# Fitting a minibinder to the protein of bacterial ribonuclease P

A tryptophan sits on a strand of the bacterial ribonuclease P protein component, our target, next to a patch of nonpolar side chains. Lysines and arginines lie around the site, and an 89-residue helical minibinder rests across it.

The target sequence: MLPTENRLAKVRDFTLVMTHGIWINGQNITIKVLDLVKNKSYFPKKENTEIFAKQLKIAFTVGLKVSKSAVVRNRIKRQMREVIRLLLKNKRIPSGYFILFVARPSVVGADYAAIQHEVENLLKRAKLLS

The starting binder: DIMEEAEKIFKELKKAFKNKELFKKAIIDLIKMILEYAEDDEEIQEILDELIVLDMKYSNGDSEKEVIELLKLIEKFIKLVSKRYKKDQ

The two are predicted to dock like this:
């Protein structure tokens, strides 16, 4: 599990990324990214804008077209989450973003190393990996 | 009330068939409702995942296929909510 502060789960936060985020496509994985600093005008009025803009929250999605097996879908979700957990532990991802990872159907059959490579490549392309 | 919000989204969807912005609004409204009222329901959470995938597909291009998929997801959601509502209030 990710640290609680890094979980994209609140309705408000999820709504922000779905409404104002930008899709960045990879081969087997796609992300939707909301740059919080660039989107301050959409922040909840109750929030301190400087503190809100320093957050880093991440969620993971695996649709039915990847696999009809919930076991397989949950395995892929856990593998993506573990890659991110380690990157967060090593402070490799900058704050100021809400990020939603979406597995594409082509991800089926990938092992952990392939998922790690794809996630890291996608984050590098998005300039979200240090 | 989840039933009132579902009916509102259905009306929005009828209008969204020809309007890209209304289509996206309907997806987002349904996602909000699922996250707010049905967080612990695994079958309804699968609909959430499919709505996210649908937003991705629709953002990459226009297609009648994506509108049809949205209608099917809304129908499935309504059936699941109705089934759970009938069990007991």
């Amino acid at each position: 599990m990710l640290p609680t502060e890094n979980r994209l789960a609140k309705v408000r936060d999820f709504t922000l990324v779905m409404t104002h985020g930008i899709w960045i496509n990879g081969q087997n994985i796609t992300i939707k990214v909301l740059d919080l600093v660039k989107n301050k005008s959409y922040f909840p009025k109750k929030e301190n804008t400087e503190i809100f803009a320093k957050q880093l929250k991440i969620a993971f999605t695996v649709g039915l077209k990847v696999s009809k097996s919930a076991v397989v879908r949950n395995r892929i979700k856990r593998q993506m989450r573990e890659v991110i957990r380690l990157l967060l532990k090593n402070k490799r991802i900058p704050s100021g973003y809400f990020i939603l990872f979406v597995a594409r159907p082509s991800v089926v059959g990938a092992d952990y190393a392939a998922i790690q490579h794809e996630v890291e490549n996608l984050l590098k392309r998005a300039k979200l990996l240090s | 009330d989840i039933m009132e919000e579902a009916e509102k989204i259905f009306k929005e969807l009828k209008k969204a068939f020809k309007n890209k912005e209304l289509f996206k609004k309907a997806i987002i409204d349904l996602i909000k409702m699922i996250l707010e009222y049905a967080e612990d329901d695994e079958e309804i959470q699968e609909i959430l995942d499919e709505l996210i995938v649908l937003d991705m597909k629709y953002s990459n291009g226009d297609s009648e296929k994506e509108v049809i998929e949205l209608l099917k997801l809304i129908e499935k959601f309504i059936k699941l909510v109705s089934k759970r509502y009938k069990k007991d209030q």

All structures and binding outcomes here come from computation, not experiment.

At the start, the binder's helix 2 lies against the target's V11, F14, M18 and T19. Helix 3 runs from the target's R73, past T61 and L64, to the tryptophan, W23. Each mutant is made from the current lead, the best design so far, and compared with it.

## The nonpolar patch and the L64 edge

True or false: I52->V would cost the binder some of its binding to the target? False; it is predicted to gain binding, and this mutant becomes the current lead.

Position 52, on helix 3, nestles among the target's F14, M18, T61 and L100. Valine keeps all these partners despite being a carbon smaller. Meanwhile, binder I31 reaches target F14, and binder K24 hydrogen-bonds to the backbone of target M18. The smaller side chain may let the neighbouring helix settle closer.

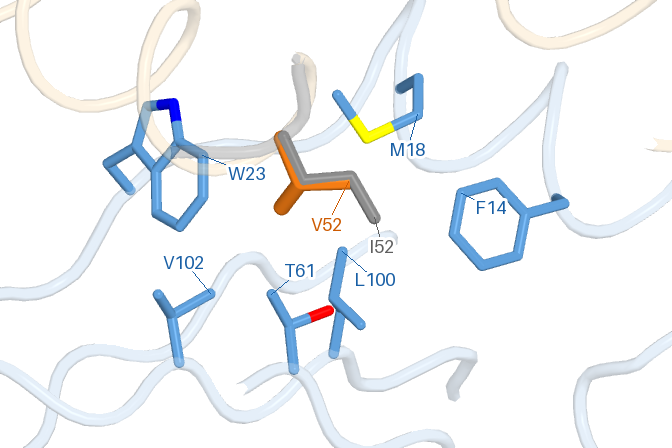
I52->V beside target F14, M18, T61 and L100, with the old side chain gray, the new one orange and target residues blue. In every panel, a dashed line is a polar contact in that particular model; the text counts only contacts that most of the models share.

Would E50->I help or hurt the interaction with the target? Hurt, and by a large predicted margin.

The glutamate, on helix 3, rests against target L64 and hydrogen-bonds to its backbone. Isoleucine cannot make that bond and only grazes L64. Other binder residues pick up contacts with target L64 and K65, but binder D49 loses its salt bridge to target K77. A bulky, branched nonpolar group may sit awkwardly here and disturb the polar contacts nearby.

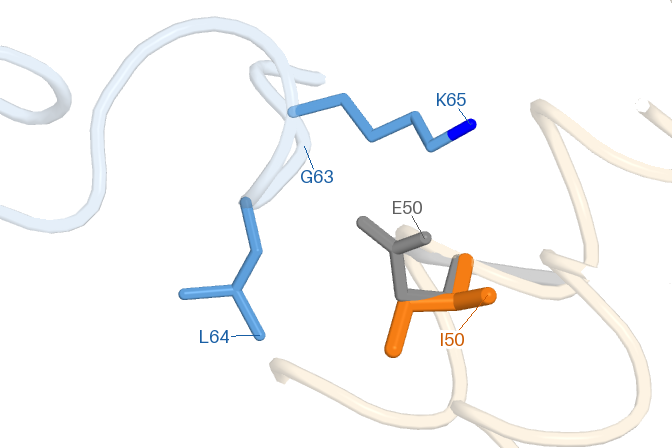
E50->I beside target G63, L64 and K65.

## Helix 2 against V11, F14 and M18

After I28->L, does the binder bind the target more or less avidly? Less avidly, the prediction suggests.

Both isomers lean on target M18 from helix 2, and the mutant even adds a contact between binder E50 and target G63. The contacts do not explain the loss.

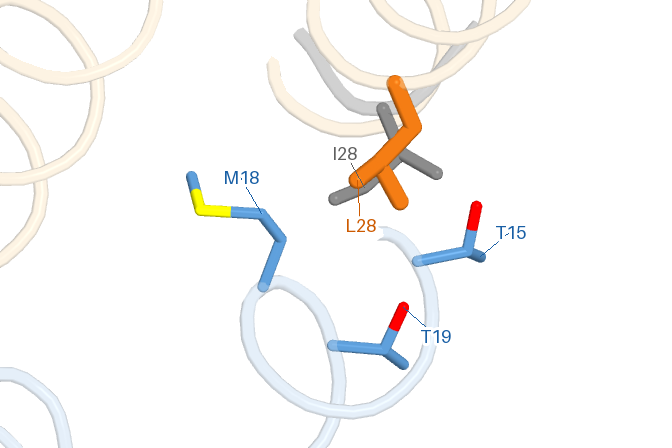
I28->L beside target T15, M18 and T19.

True or false: L35->Y/D49->N/E50->W would weaken binding? True, binding is predicted to fall.

Tyrosine 35 keeps the leucine's contacts with target V11 and F14 and adds a hydrogen bond to the backbone of A9. On helix 3, asparagine 49 stays against target T61 but has no charge to pair with K77. Tryptophan 50 leaves target L64 for K65, and binder E46 takes over the backbone bond. The missing salt bridge is a plausible cost, though no single substitution can be blamed.

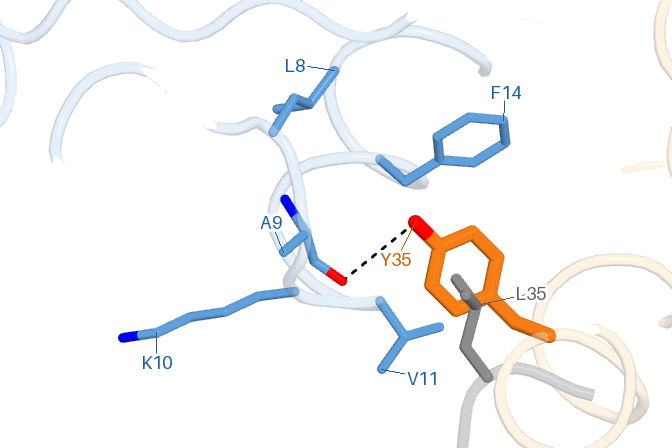
L35->Y beside target A9, V11 and F14.

Would L35->F on its own help or hurt? Help, according to the model, and the current lead now carries it.

Phenylalanine covers target V11 and F14 as leucine did, and binder L48 now meets F14 too. A broad aromatic ring probably fills this nonpolar corner more completely.

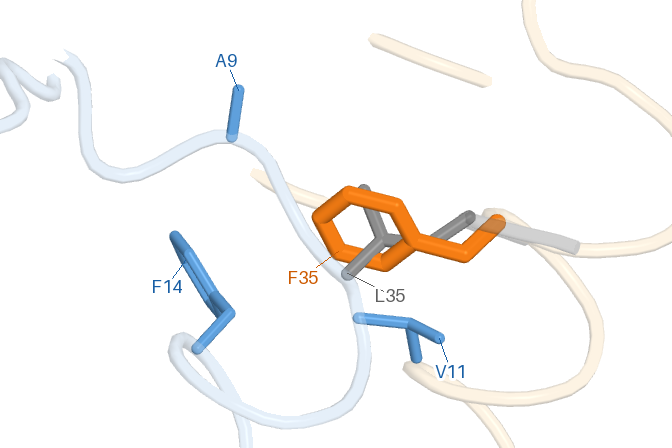
L35->F beside target A9, V11 and F14.

## The strands around W23

After M56->Y/K57->E/N60->Q, is the target bound more or less avidly? More avidly, by prediction, so all three substitutions pass into the current lead.

All lie on helix 3. Methionine 56 touched target W23, T30 and V102; tyrosine gives up V102, keeps the others and hydrogen-bonds to N25. At 57, a lysine uncomfortably close to target K65 becomes a glutamate that forms a salt bridge with it. Glutamine 60 preserves the asparagine's hydrogen bond to target N25. The charge reversal and the tyrosine both make chemical sense, but their shares of the gain cannot be separated.

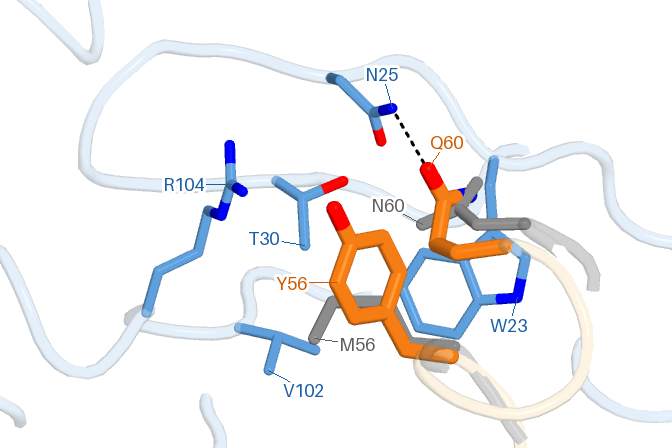
M56->Y and N60->Q beside target W23, N25, T30 and R104.

True or false: D55->S would cost the binder some of its grip? True, computed binding drops.

This helix 3 aspartate touches target M18, hydrogen-bonds to W23 and forms a salt bridge with the target's K32. Serine, short and neutral, hardly reaches any of them. Binder S59 picks up a hydrogen bond to W23, which apparently does not make up for the lost contacts.

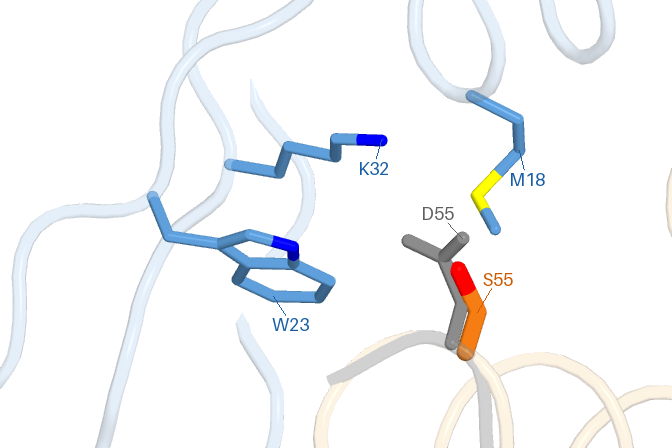
D55->S beside target M18, W23 and K32.

## The helix 2 face near T15

Would K32->R, at the binder's own position 32, help or hurt? Neither, really: predicted binding holds level, and the lysine stays.

Both side chains lie against target V11, presumably through their long carbon stems. Arginine's larger charged head finds no new partner, and binder E46 loses its packing against target R73 at no evident cost.

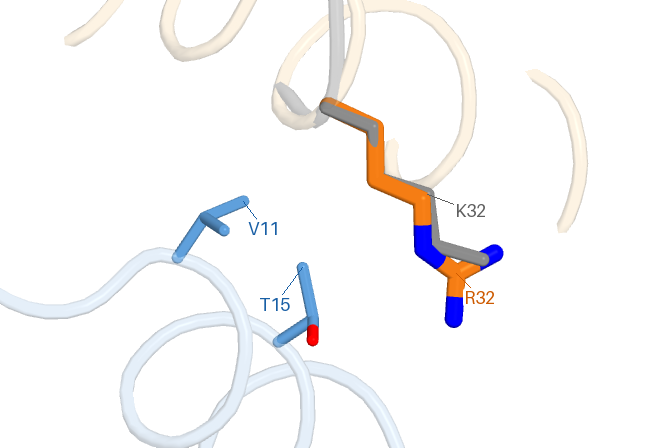
K32->R beside target V11 and T15.

After I28->F, does the binder hold the target more or less avidly? Less avidly, it seems from the model.

The ring keeps the contact with target M18 and extends to T19. Elsewhere, the binder's K65 ends up near the target's K65, an unfavourable pairing of like charges. Since leucine also fell short, isoleucine's particular shape may suit this spot, though the contacts do not show how.

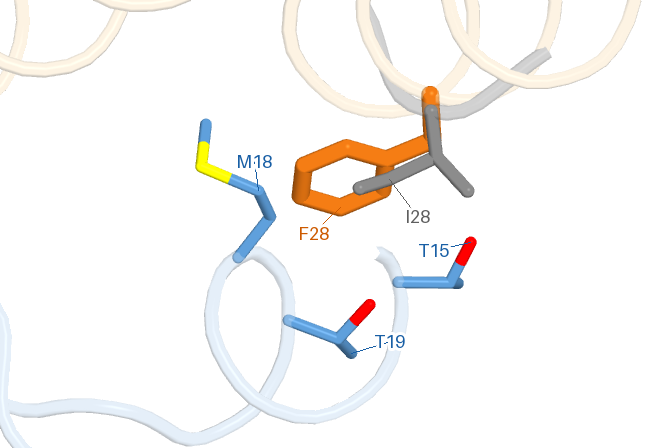
I28->F beside target T15, M18 and T19.

## Helix 3 from W23 to R73

True or false: F10->H/V53->L/D55->S would cost some binding? False; binding is predicted to be retained, though without a gain to displace the current lead.

Position 10, on helix 1, has no lasting contact with the target as either residue. Serine 55 again gives up the aspartate's bonds to target W23 and K32. Leucine 53, however, reaches target K65, V102 and P105, where valine only brushed the surface, and binder D49 and E50 gain backbone hydrogen bonds to target V62 and K65. Because D55->S alone was a loss, the other substitutions appear to compensate. Leucine is the likelier source, but it is not tested by itself.

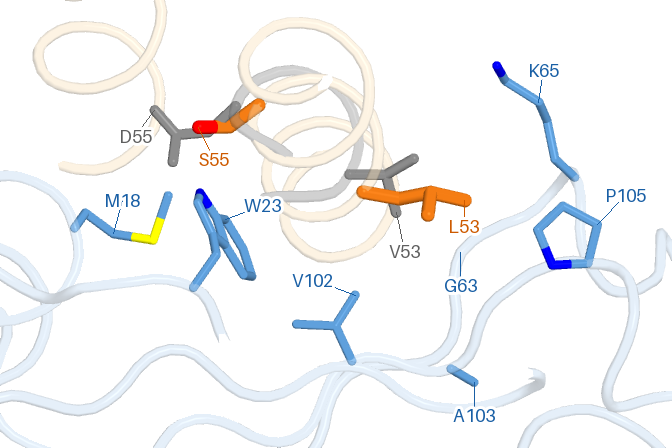
V53->L and D55->S beside target M18, W23, K65, V102 and P105.

Would E50->S help or hurt the interaction? Neither, as far as the prediction can tell, so the glutamate stays.

Serine loses the backbone hydrogen bond to target L64 and makes little contact with it. Binder E46 shifts its packing from target R73 to L64, and binder E69 pairs with target K65. The backbone bond thus looks dispensable, and isoleucine's heavy loss more likely reflects its shape or greasiness.

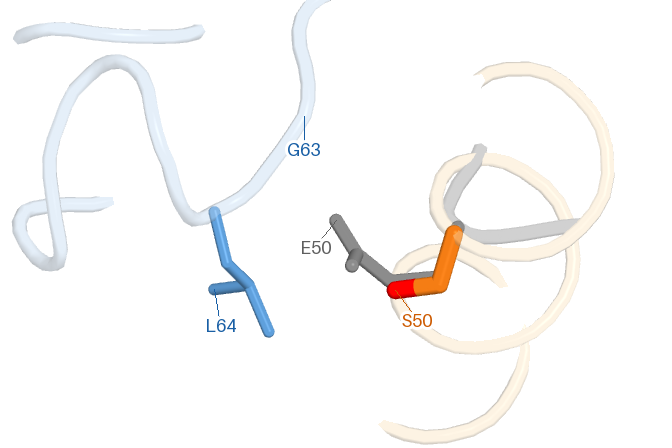
E50->S beside target G63 and L64.

After E46->D, is binding more or less avid? Apparently neither; modelled binding looks unchanged, and the substitution is not kept.

The glutamate, on helix 3, both lies along target R73 and forms a salt bridge with it. The shorter aspartate keeps only the salt bridge, which suggests the extra packing matters little.

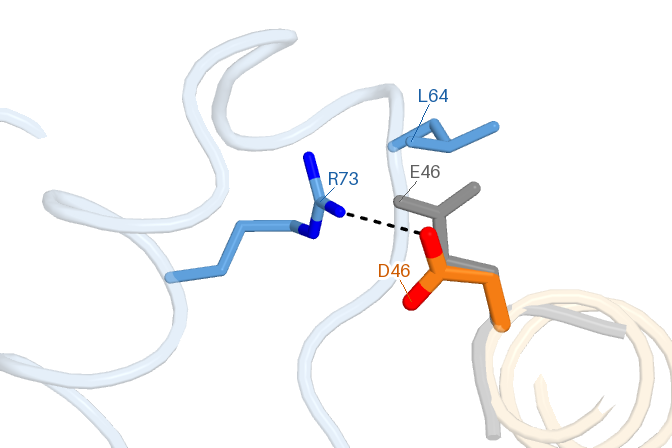
E46->D beside target L64 and R73.

True or false: F35->I/V52->F/Q60->K would take away some binding? True, the model predicts a loss.

Isoleucine 35 and phenylalanine 52 keep their predecessors' partners, yet binder I31 and L48 both come off target F14. Lysine 60 trades a hydrogen bond with target N25 for a position near positively charged R104, and binder Y56 loses its bond to N25 too. Crowding at 52, poorer coverage at 35 and charge repulsion at 60 could each contribute.

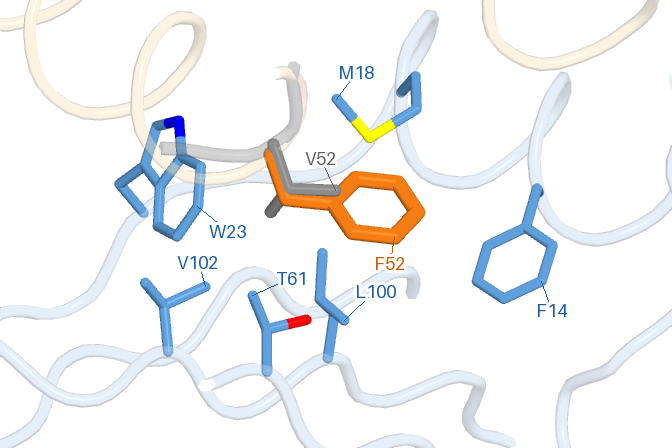
V52->F beside target F14, M18, T61 and L100.

Would E46->Q help or hurt? Neither; computed binding is about the same, and the current lead stands.

Glutamine replaces the salt bridge to target R73 with a hydrogen bond, touches L64 and bonds to the backbone of V62. Together with the aspartate result, this suggests that position 46 can engage R73 with or without a charge.

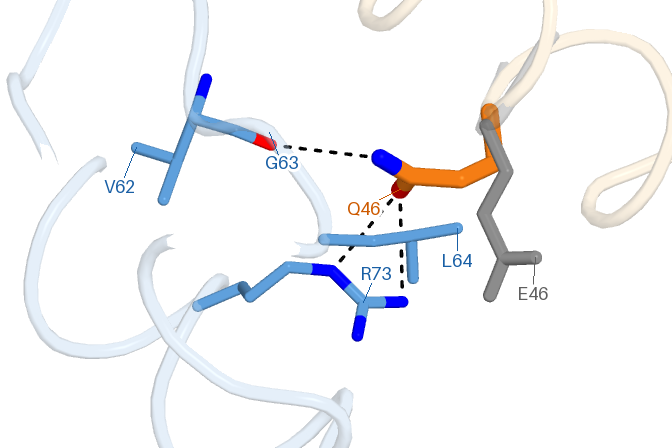
E46->Q beside target V62, L64 and R73.

After D49->L, does the binder bind more or less avidly? Far less avidly, the prediction says.

Leucine still touches target T61, but the aspartate's salt bridge to K77 is gone. The nonpolar patch loosens too, as binder L48 leaves target F14 and binder V52 leaves L100, while binder K24 finds target T19. Leucine probably leaves K77 without a partner and unsettles helix 3. The earlier mutant with asparagine here also lost this bridge and fared worse, albeit with other substitutions present.

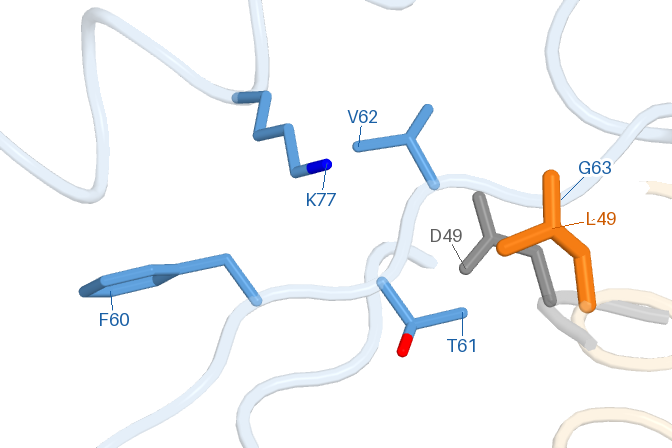
D49->L beside target T61, V62 and K77.

## The rim at V11

True or false: K32->Q on the binder would cost it some binding? False; predicted binding is retained but not improved, so the substitution is left out.

Glutamine lies against target V11 as lysine did and adds a hydrogen bond to T15. With lysine, arginine and glutamine all comparable, a positive charge seems unnecessary here.

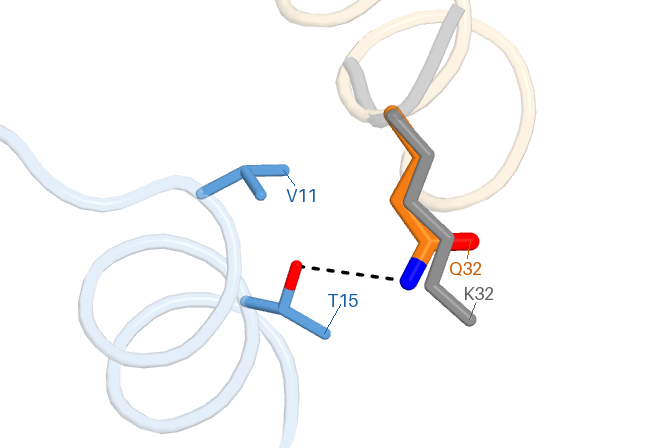
K32->Q beside target V11 and T15.

## The whole interface

The best design overall carries L35->F/I52->V/M56->Y/K57->E/N60->Q. It is predicted to bind far better than the starting design, and its interface is modelled with confidence.

Its sequence: DIMEEAEKIFKELKKAFKNKELFKKAIIDLIKMIFEYAEDDEEIQEILDELVVLDYEYSQGDSEKEVIELLKLIEKFIKLVSKRYKKDQ

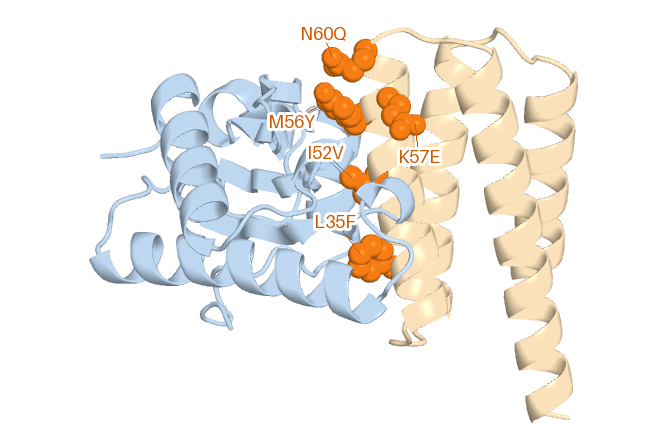
The final complex, with the target pale blue, the binder pale orange and side chains that differ from the start as orange spheres.

At the centre, the predictions favor a close nonpolar fit around target F14 and M18: a compact valine at binder position 52, phenylalanine at 35 and isoleucine at 28, supported by I31 and L48. Around that, they favor acids facing the target's lysines. Binder D49 pairs with target K77, and binder D55 with target K32 while also bonding to W23. Binder E57, facing target K65, is favored as a set with Y56 and Q60, which bond to target N25.

Binder positions 32, 46 and 50 accept the polar alternatives tried singly. The predictions argue against nonpolar replacements at 49 or 50, leucine or phenylalanine at 28, and serine at 55 without compensation. More tentatively, they discourage a large ring at 52 and positive charges near target K65 or R104.